# Designing a minibinder against TusD

The binder covers a surface of TusD made of an exposed strand edge and the helices on either side of it. The target is this subunit of a sulfurtransferase complex from Thalassotalea, and the binder has 63 residues.

Target sequence: MKTIAVMITSSPLSNLTATSIALVEQLAARYDTEVIGVFFYQEGALNASASTAIPADEYQTIKQWQTLHQAHSIPLHLCITAAEKRGLSDDWQDSTNILPEFTVSGLGEFVSLYSAADQVIQL

Starting binder: SNKEYVDKALEAKGLTQEQKMELVEVIIESGLFYNLRDILEEAQEKGLTFEERWSIVEKVVNQ

This is the structural model for those sequences.
Amino acid sequence: MKTIAVMITSSPLSNLTATSIALVEQLAARYDTEVIGVFFYQEGALNASASTAIPADEYQTIKQWQTLHQAHSIPLHLCITAAEKRGLSDDWQDSTNILPEFTVSGLGEFVSLYSAADQVIQL
Amino acid sequence: SNKEYVDKALEAKGLTQEQKMELVEVIIESGLFYNLRDILEEAQEKGLTFEERWSIVEKVVNQ
């Protein structure tokens, strides 16, 4: 069993992000690999936004991350510093615009993922 | 080695934000971190199929 951590730096509006989601799903479906976490950094932090409105006739990037998390129990780690720079907060007067499937983390969690995984791949 | 540096830094608790950023940069520069973003983006722009793009990732995983 090979453990893999994934870093995502592309926004939910990037054409690459749909590919990245499908690749993570394929990794999780392999019998010989386990995706132990996905870390959302830089523009990737926007994938965790509850405020993003993707038109219904376009690829539902954010829903696909939620589905991936639910189907495979993959932890979705959101870098709090990257999120705050982009208007996301988990502690703004008893409310949050961060989706509940994302765990608010920091760069220390990425370092922990790096240490725990056999491979780290940026998609 | 960069791996020994990273392992020792992980044993140190209470890292500042600056120390965490430095560690991320070392991890990225060490080659222990496969950045496939650019090659996958180029492959997608050139019209490679999902199976062809997956084969890029599979080669890294099978190393």
């Amino acid at each position: 069993m090979k453990t893999i951590a994934v870093m995502i730096t592309s926004s939910p509006l990037s054409n690459l992000t749909a590919t990245s989601i499908a690749l993570v799903e394929q990794l999780a479906a392999r019998y010989d690999t386990e995706v132990i976490g996905v870390f959302f950094y830089q523009e990737g932090a926007l994938n965790a936004s509850a405020s993003t409105a993707i038109p219904a006739d376009e690829y539902q990037t954010i829903k696909q991350w939620q589905t991936l998390h639910q189907a495979h129990s993959i932890p979705l780690h959101l870098c709090i510093t990257a999120a705050e720079k982009r208007g996301l907060s988990d502690d703004w007067q008893d409310s949050t615009n961060i989706l509940p499937e994302f765990t608010v983390s920091g760069l220390g969690e990425f370092v922990s993922l790096y240490s725990a995984a056999d491979q780290v791949i940026q998609l | 080695s960069n791996k020994e540096y990273v392992d020792k830094a992980l044993e140190a608790k209470g890292l500042t934000q600056e120390q965490k950023m430095e560690l991320v940069e070392v991890i990225i520069e060490s080659g222990l971190f496969y950045n496939l973003r650019d090659i996958l983006e180029e492959a997608q722009e050139k019209g490679l199929t999902f199976e062809e793009r997956w084969s890029i990732v599979e080669k890294v995983v099978n190393q």

All structures and binding outcomes here come from computation, not measurement. Each candidate is made from the incumbent, the best design so far, and compared with it. Edits are always to the binder.

## The central strand and flanking helices

Problem: Binder L32, in the loop before the strand, grazes target Y114. What does L32Y do?

Solution: The edit is computed to be unfavorable and is dropped. No reliable pose emerges; perhaps the ring is too bulky for this loop.

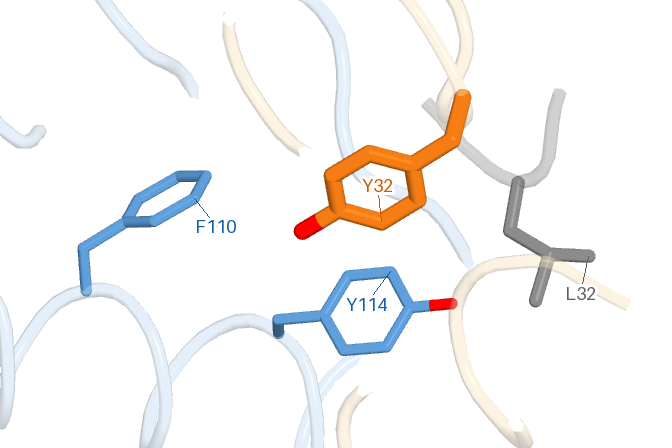
L32Y laid onto the earlier pose near target F110 and Y114, with the old side chain gray, the new one orange and target residues blue. In every panel, a dashed line is a polar contact in that particular model; the description keeps to bonds found in a majority of the models.

Problem: Binder R53, in helix 4, hydrogen-bonds to target T19 and packs against it. How does R53K fare?

Solution: Lysine is computed to be favorable, and this candidate becomes the incumbent. Both interactions persist, while binder M21 gains target T81 and binder E41 gains target L16. The slimmer side chain may let the binder settle differently.

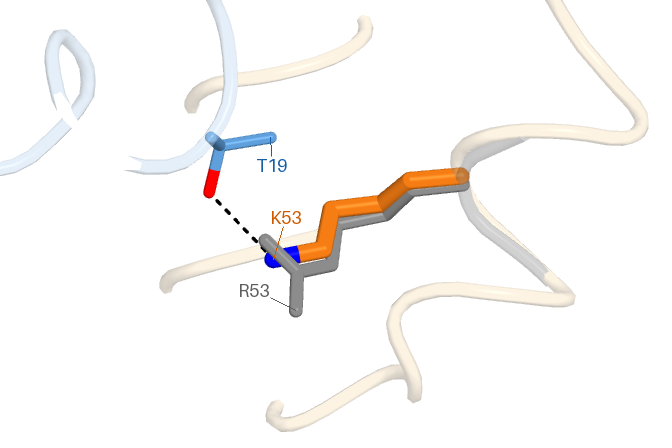
R53K beside target T19.

Problem: Binder D7 has no steady contact, L10 touches target V111, and Y34 pairs its backbone with target V120 and Q122. What about D7V/L10M/Y34G?

Solution: The set is computed to be unfavorable and is discarded. Binder V7 reaches target Y114 and S115, and M10 and G34 keep the old contacts, but L36 loses target I121. Glycine may make the strand too flexible, though it is not tested alone.

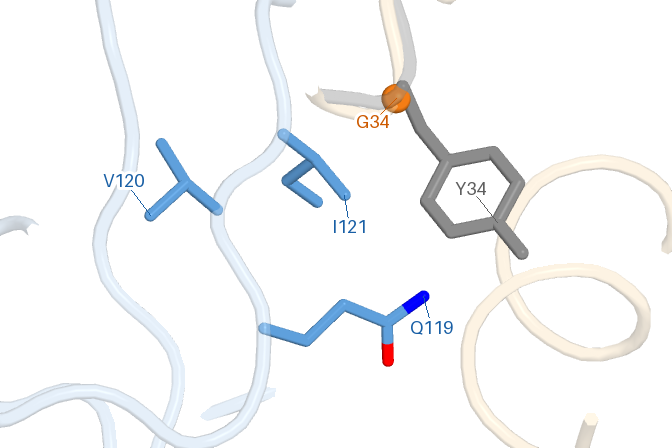
Y34G with target Q119, V120 and I121.

Problem: Binder K3 brushes target Y114, K20 rests on target L107, and F50 covers target A22, L23 and Q26. What follows from K3Q/K20A/F50M?

Solution: The computed effect is about neutral, so the incumbent stays. Binder Q3 still brushes target Y114, A20 only skims target G108 and V111, and M50 covers target T19, A22 and L23. Methionine plausibly preserves the nonpolar cover.

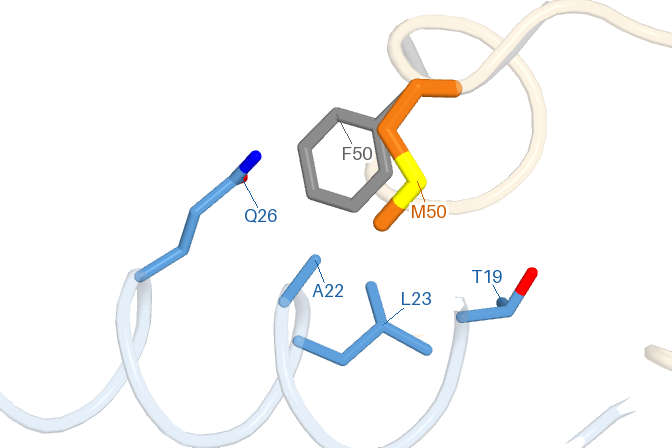
F50M with target T19, A22, L23 and Q26.

Problem: Binder E25, in helix 2, lightly touches target Y41. What does E25L change?

Solution: It is computed to be roughly neutral and is not kept. Leucine packs against target M7, Y41 and F110, but binder M21, I27 and I28 lose target T81, Y114 and M7, respectively. Gains and losses may cancel.

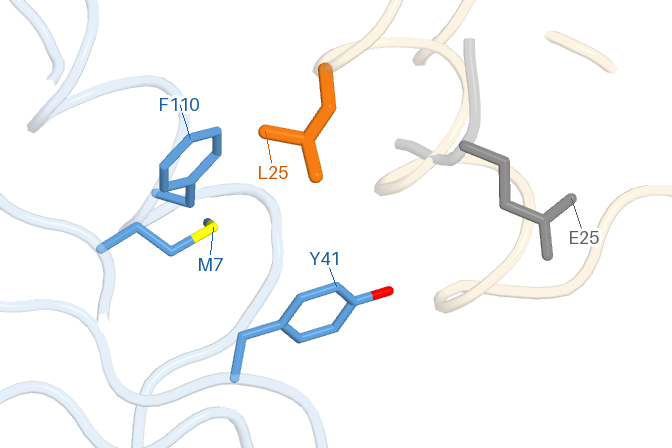
E25L with target M7, Y41 and F110, the old binder laid onto the new pose.

Problem: Binder F33 lies against target V120 and Q122, K53 bonds to target T19, and E58 forms a salt bridge with target R30. How does F33L/K53F/E58K compare?

Solution: The trio is computed to be strongly unfavorable and is dropped, with no dependable pose. Removing a ring, losing a hydrogen-bond donor and facing arginine with a like charge could each contribute.

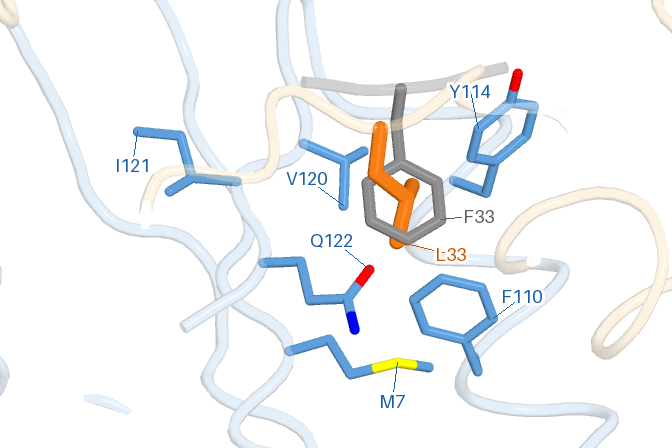
F33L near target F110, V120 and Q122.

Problem: Binder M21, in helix 2, touches target T81 and L107. What happens with M21W?

Solution: Tryptophan is computed to be unfavorable, so methionine stays. The ring reaches target F39, Y41, C79 and L107, but binder I27 loses target Y114. Fitting its bulk may displace the helix.

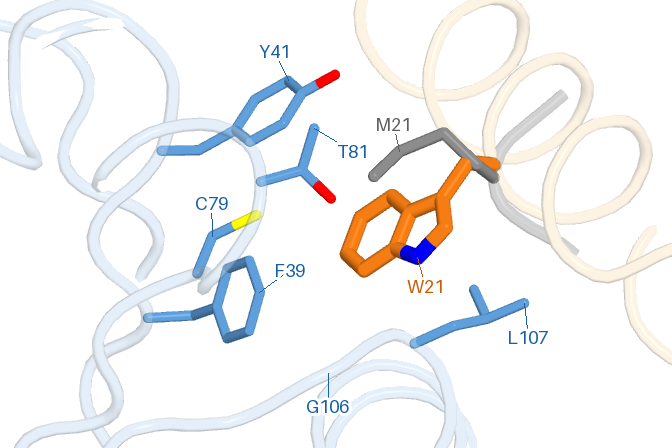
M21W among target F39, Y41, C79, T81 and L107.

## Helix 4 and the target's first helix

Problem: Binder Q17 grazes target T81 and L107, K20 touches that same leucine, and W54 spans target L23, Q26, L27 and R30. What does Q17L/K20Y/W54L do?

Solution: Computed to be unfavorable, these edits are set aside. Binder L17 has no steady contact, Y20 skims target G108 and V111, and L54 retains only target L23 and Q26. Reduced coverage is one possible cause.

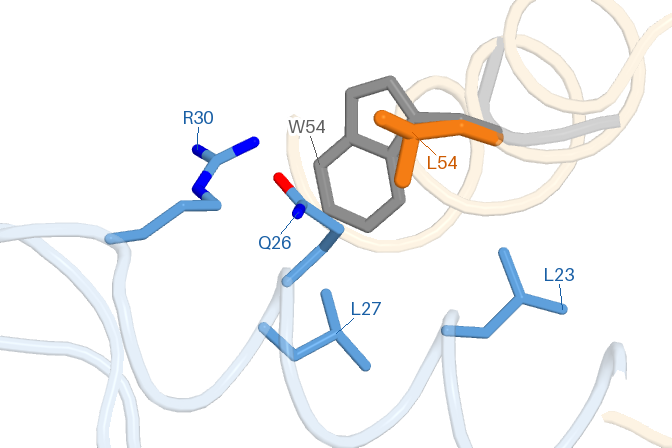
W54L facing target L23, Q26, L27 and R30.

Problem: Near binder W54, V57 packs against target L23 and L27, while V60 touches target I121 and makes a backbone hydrogen bond to target Q119. What about W54M/V57I/V60E?

Solution: This candidate is computed to be highly unfavorable and is dropped. Its pose is uncertain. Losing the broad ring or placing a charge against isoleucine might be responsible.

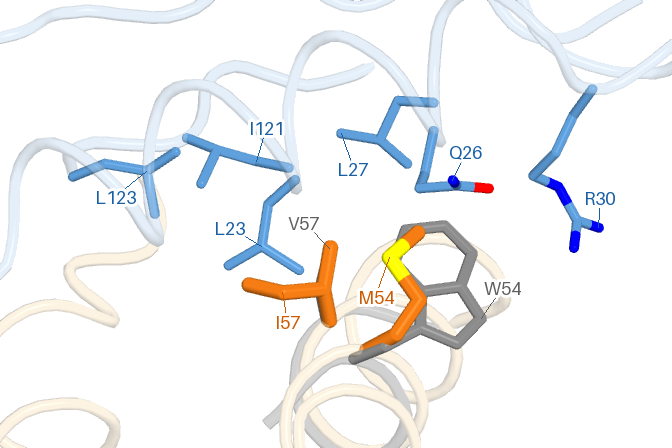
W54M/V57I near target L23, L27, R30 and I121.

Problem: Binder W54 lies across target L23, Q26, L27 and R30. How does W54R fare alone?

Solution: Arginine is computed to be very unfavorable, and tryptophan stays. No trustworthy pose results. A positive charge probably suits neither the leucines nor target R30.

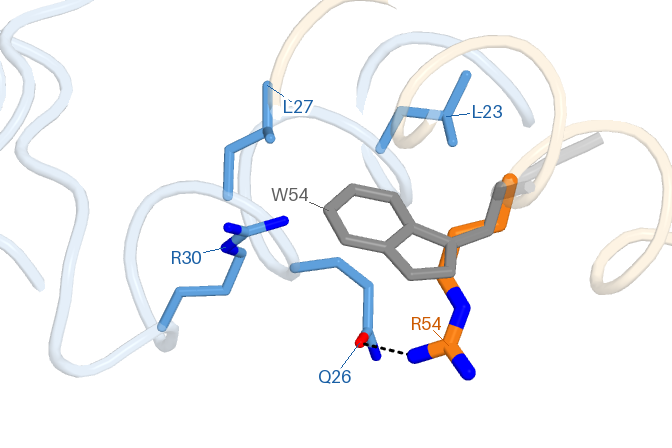
W54R facing target L23, Q26, L27 and R30.

Problem: Binder V24 packs against target L107 and F110, N35 bonds to target Q122, and V61 touches target I4 while making a backbone hydrogen bond to target K2. What does V24L/N35Q/V61D do?

Solution: The combination is computed to be strongly unfavorable and is discarded, with its placement unresolved. Aspartate beside a nonpolar residue is one suspect, but either longer side chain could also disturb the fit.

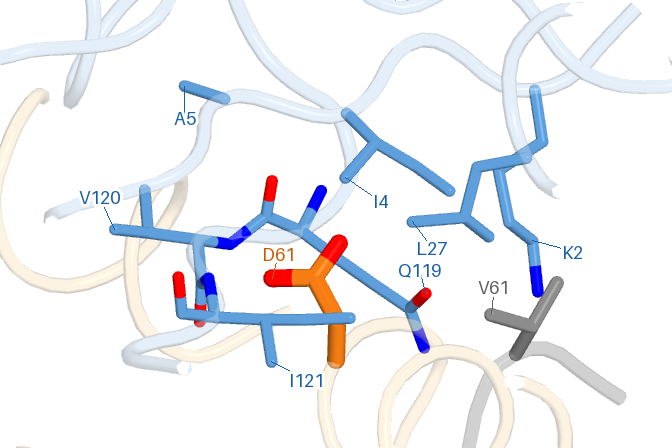
V61D laid onto the earlier pose near target K2, I4 and I121.

Problem: Binder V61 sits against target K2 and I4 at the end of helix 4. What about V61F alone?

Solution: It is computed to be markedly unfavorable, so valine remains. The complex has no reliable pose. Since phenylalanine is also nonpolar, limited room is a likely explanation.

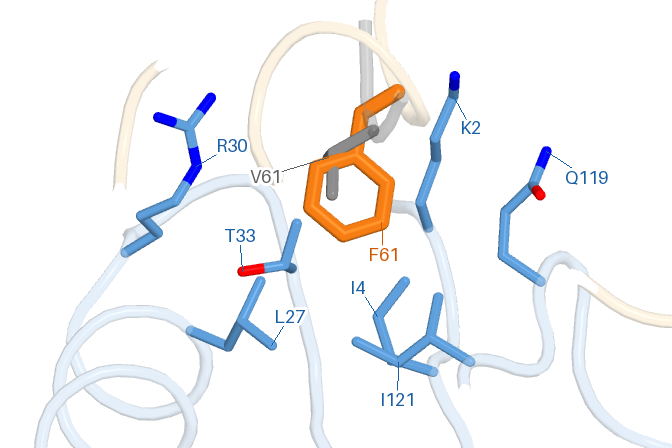
V61F near target K2, I4, L27 and I121.

Problem: Binder K20 touches target L107, Q44 hydrogen-bonds to target T19 and the backbone of N15, and W54 covers the target's first helix. How does K20L/Q44F/W54L compare?

Solution: These edits are computed to be highly unfavorable and are dropped, again without a dependable pose. Phenylalanine cannot make glutamine's side-chain bonds, and leucine offers less surface than tryptophan; either may matter.

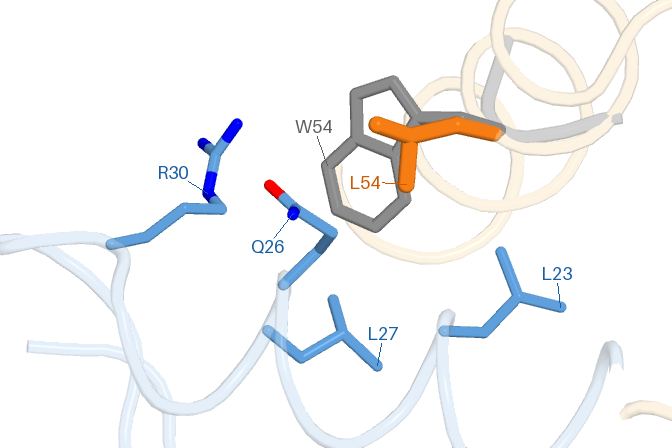
W54L with target L23, Q26, L27 and R30.

Problem: Binder E25 brushes target Y41, while F50 and V57 together cover target A22, L23, Q26 and L27. What follows from E25N/F50A/V57E?

Solution: The computed result is strongly unfavorable, and the incumbent stays. No pose is trustworthy. Shrinking one nonpolar side chain and charging another may leave the target's leucines poorly covered.

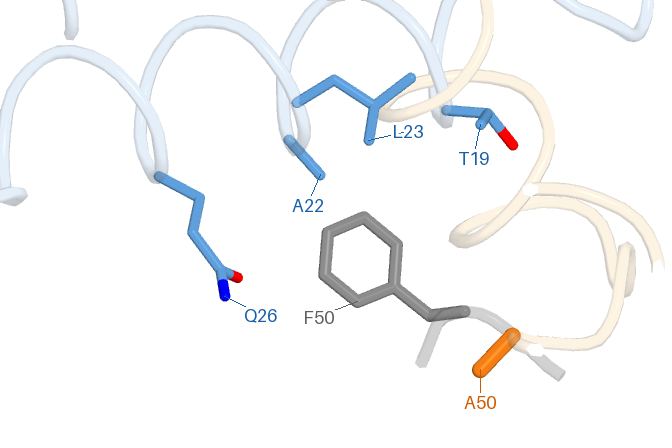
F50A laid onto the earlier pose near target T19, A22, L23 and Q26.

## The strand edge and the interface rim

Problem: Binder K20 touches target L107, I28 touches target M7 and Y41, and F33 touches target V120 and Q122. What does K20Y/I28L/F33Y do?

Solution: The set is computed to be favorable and gives the new incumbent. Binder Y20 packs against target G108, and L28 has no steady contact. Binder Y33 adds target F110 and a hydrogen bond to target Q122, while S30 now bonds to target Y114 and I27 gains target V111. These additions may explain the gain, though no edit is isolated.

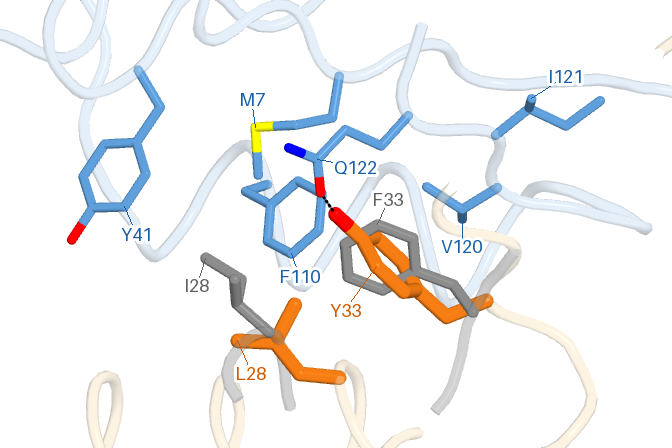
F33Y/I28L with target M7, Y41, F110, V120 and Q122.

Problem: Binder Q17, in helix 2, only grazes target T81 and L107. How does Q17L fare alone?

Solution: Leucine is computed to be very unfavorable and is not kept. It makes no steady contact, and losing so light a touch does not explain the size of the effect.

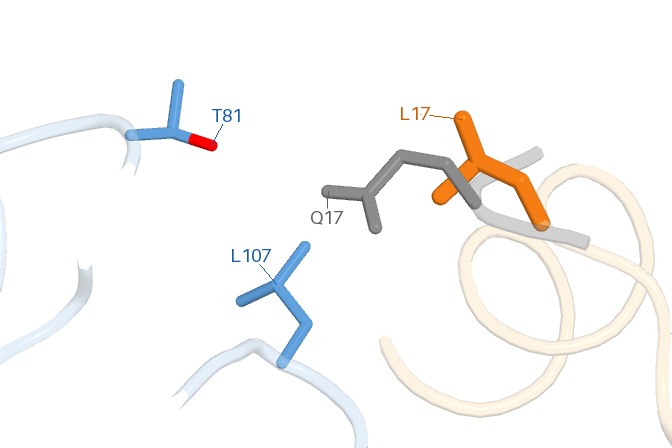
Q17L near target T81 and L107.

Problem: Binder K3 packs against target Y114 and bonds to the backbone there and at S115. Binder L32 pairs its backbone with target V120, and E58 forms a salt bridge with target R30. What about K3T/L32V/E58A?

Solution: Together they are computed to be unfavorable and are dropped. Binder V32 keeps the pairing and touches target Y114. Binder T3 bonds only to that tyrosine, S30 loses its bond to it, and A58 merely brushes target R30. The lost polar links may be the cost.

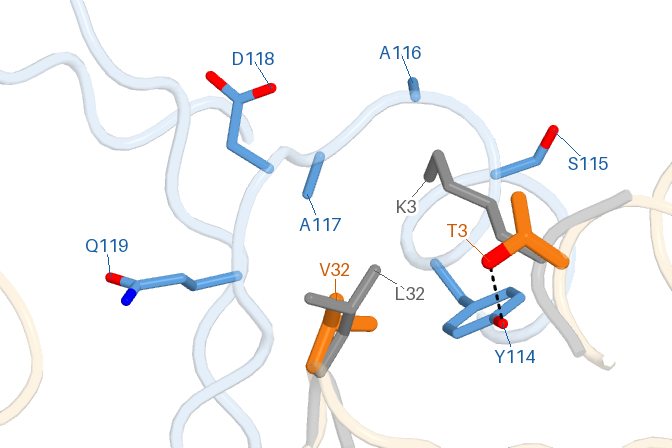
L32V/K3T with target Y114, S115, D118 and Q119.

Problem: Binder loop residues G31 and L48 have no steady contacts, while N62 hydrogen-bonds to target R30. What does G31S/L48K/N62D change?

Solution: This trio is computed to be favorable and becomes the incumbent. Binder D62 takes over the salt bridge to target R30 from E58, while S31 and K48 still lack steady contacts. The new charge pair may be better placed, but the loop edits could also help.

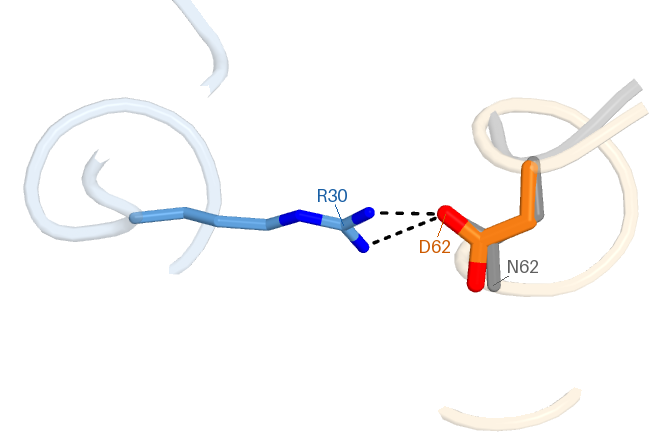
N62D beside target R30.

Problem: Binder Y33 packs against target F110, V120 and Q122 and hydrogen-bonds to the last. How does Y33Q compare?

Solution: The edit is computed to be strongly unfavorable, so tyrosine stays. Glutamine bonds to the backbone of target V120 but loses the packing, and binder I27 and S30 lose target V111 and Y114, respectively. The ring probably supports this whole patch.

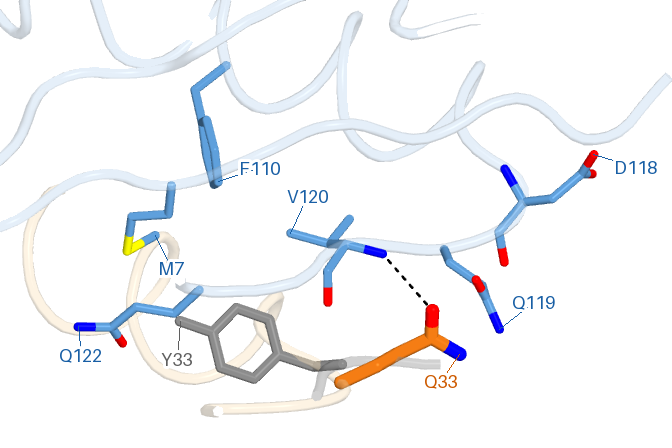
Y33Q with target F110, V120 and Q122.

## What the target wants

The best design carries K20Y/I28L/G31S/F33Y/L48K/R53K/N62D. It is computed to be far more favorable than the start, and its interface is predicted with confidence.

Final binder: SNKEYVDKALEAKGLTQEQYMELVEVILESSLYYNLRDILEEAQEKGKTFEEKWSIVEKVVDQ

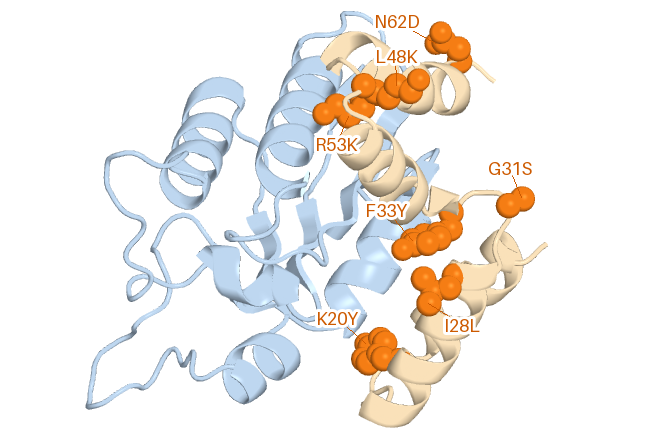
The final complex, with the target pale blue, the binder pale orange and side chains that differ from the start as orange spheres.

The predictions favor a binder whose residues 32, 34, 36 and 37 pair their backbones with target V120 and Q122, with an aromatic ring at binder position 33, tyrosine in the best design. On one side, nonpolar binder M21, V24 and I27 cover target L107, F110, V111 and Y114. On the other, broad W54 joins F50 and V57 over target L23 and L27, and compact V61 meets target I4.

Around this core, the models favor hydrogen bonds to target T19 from binder Q44 and K53, with lysine preferred to arginine, and an acidic partner for target R30. They disfavor extra bulk at binder positions 21, 32 and 61, arginine at 54, glutamine at 33 and leucine at 17. Charges beside the nonpolar patches also look risky, though those at binder 57, 60 and 61 are tested only in combination.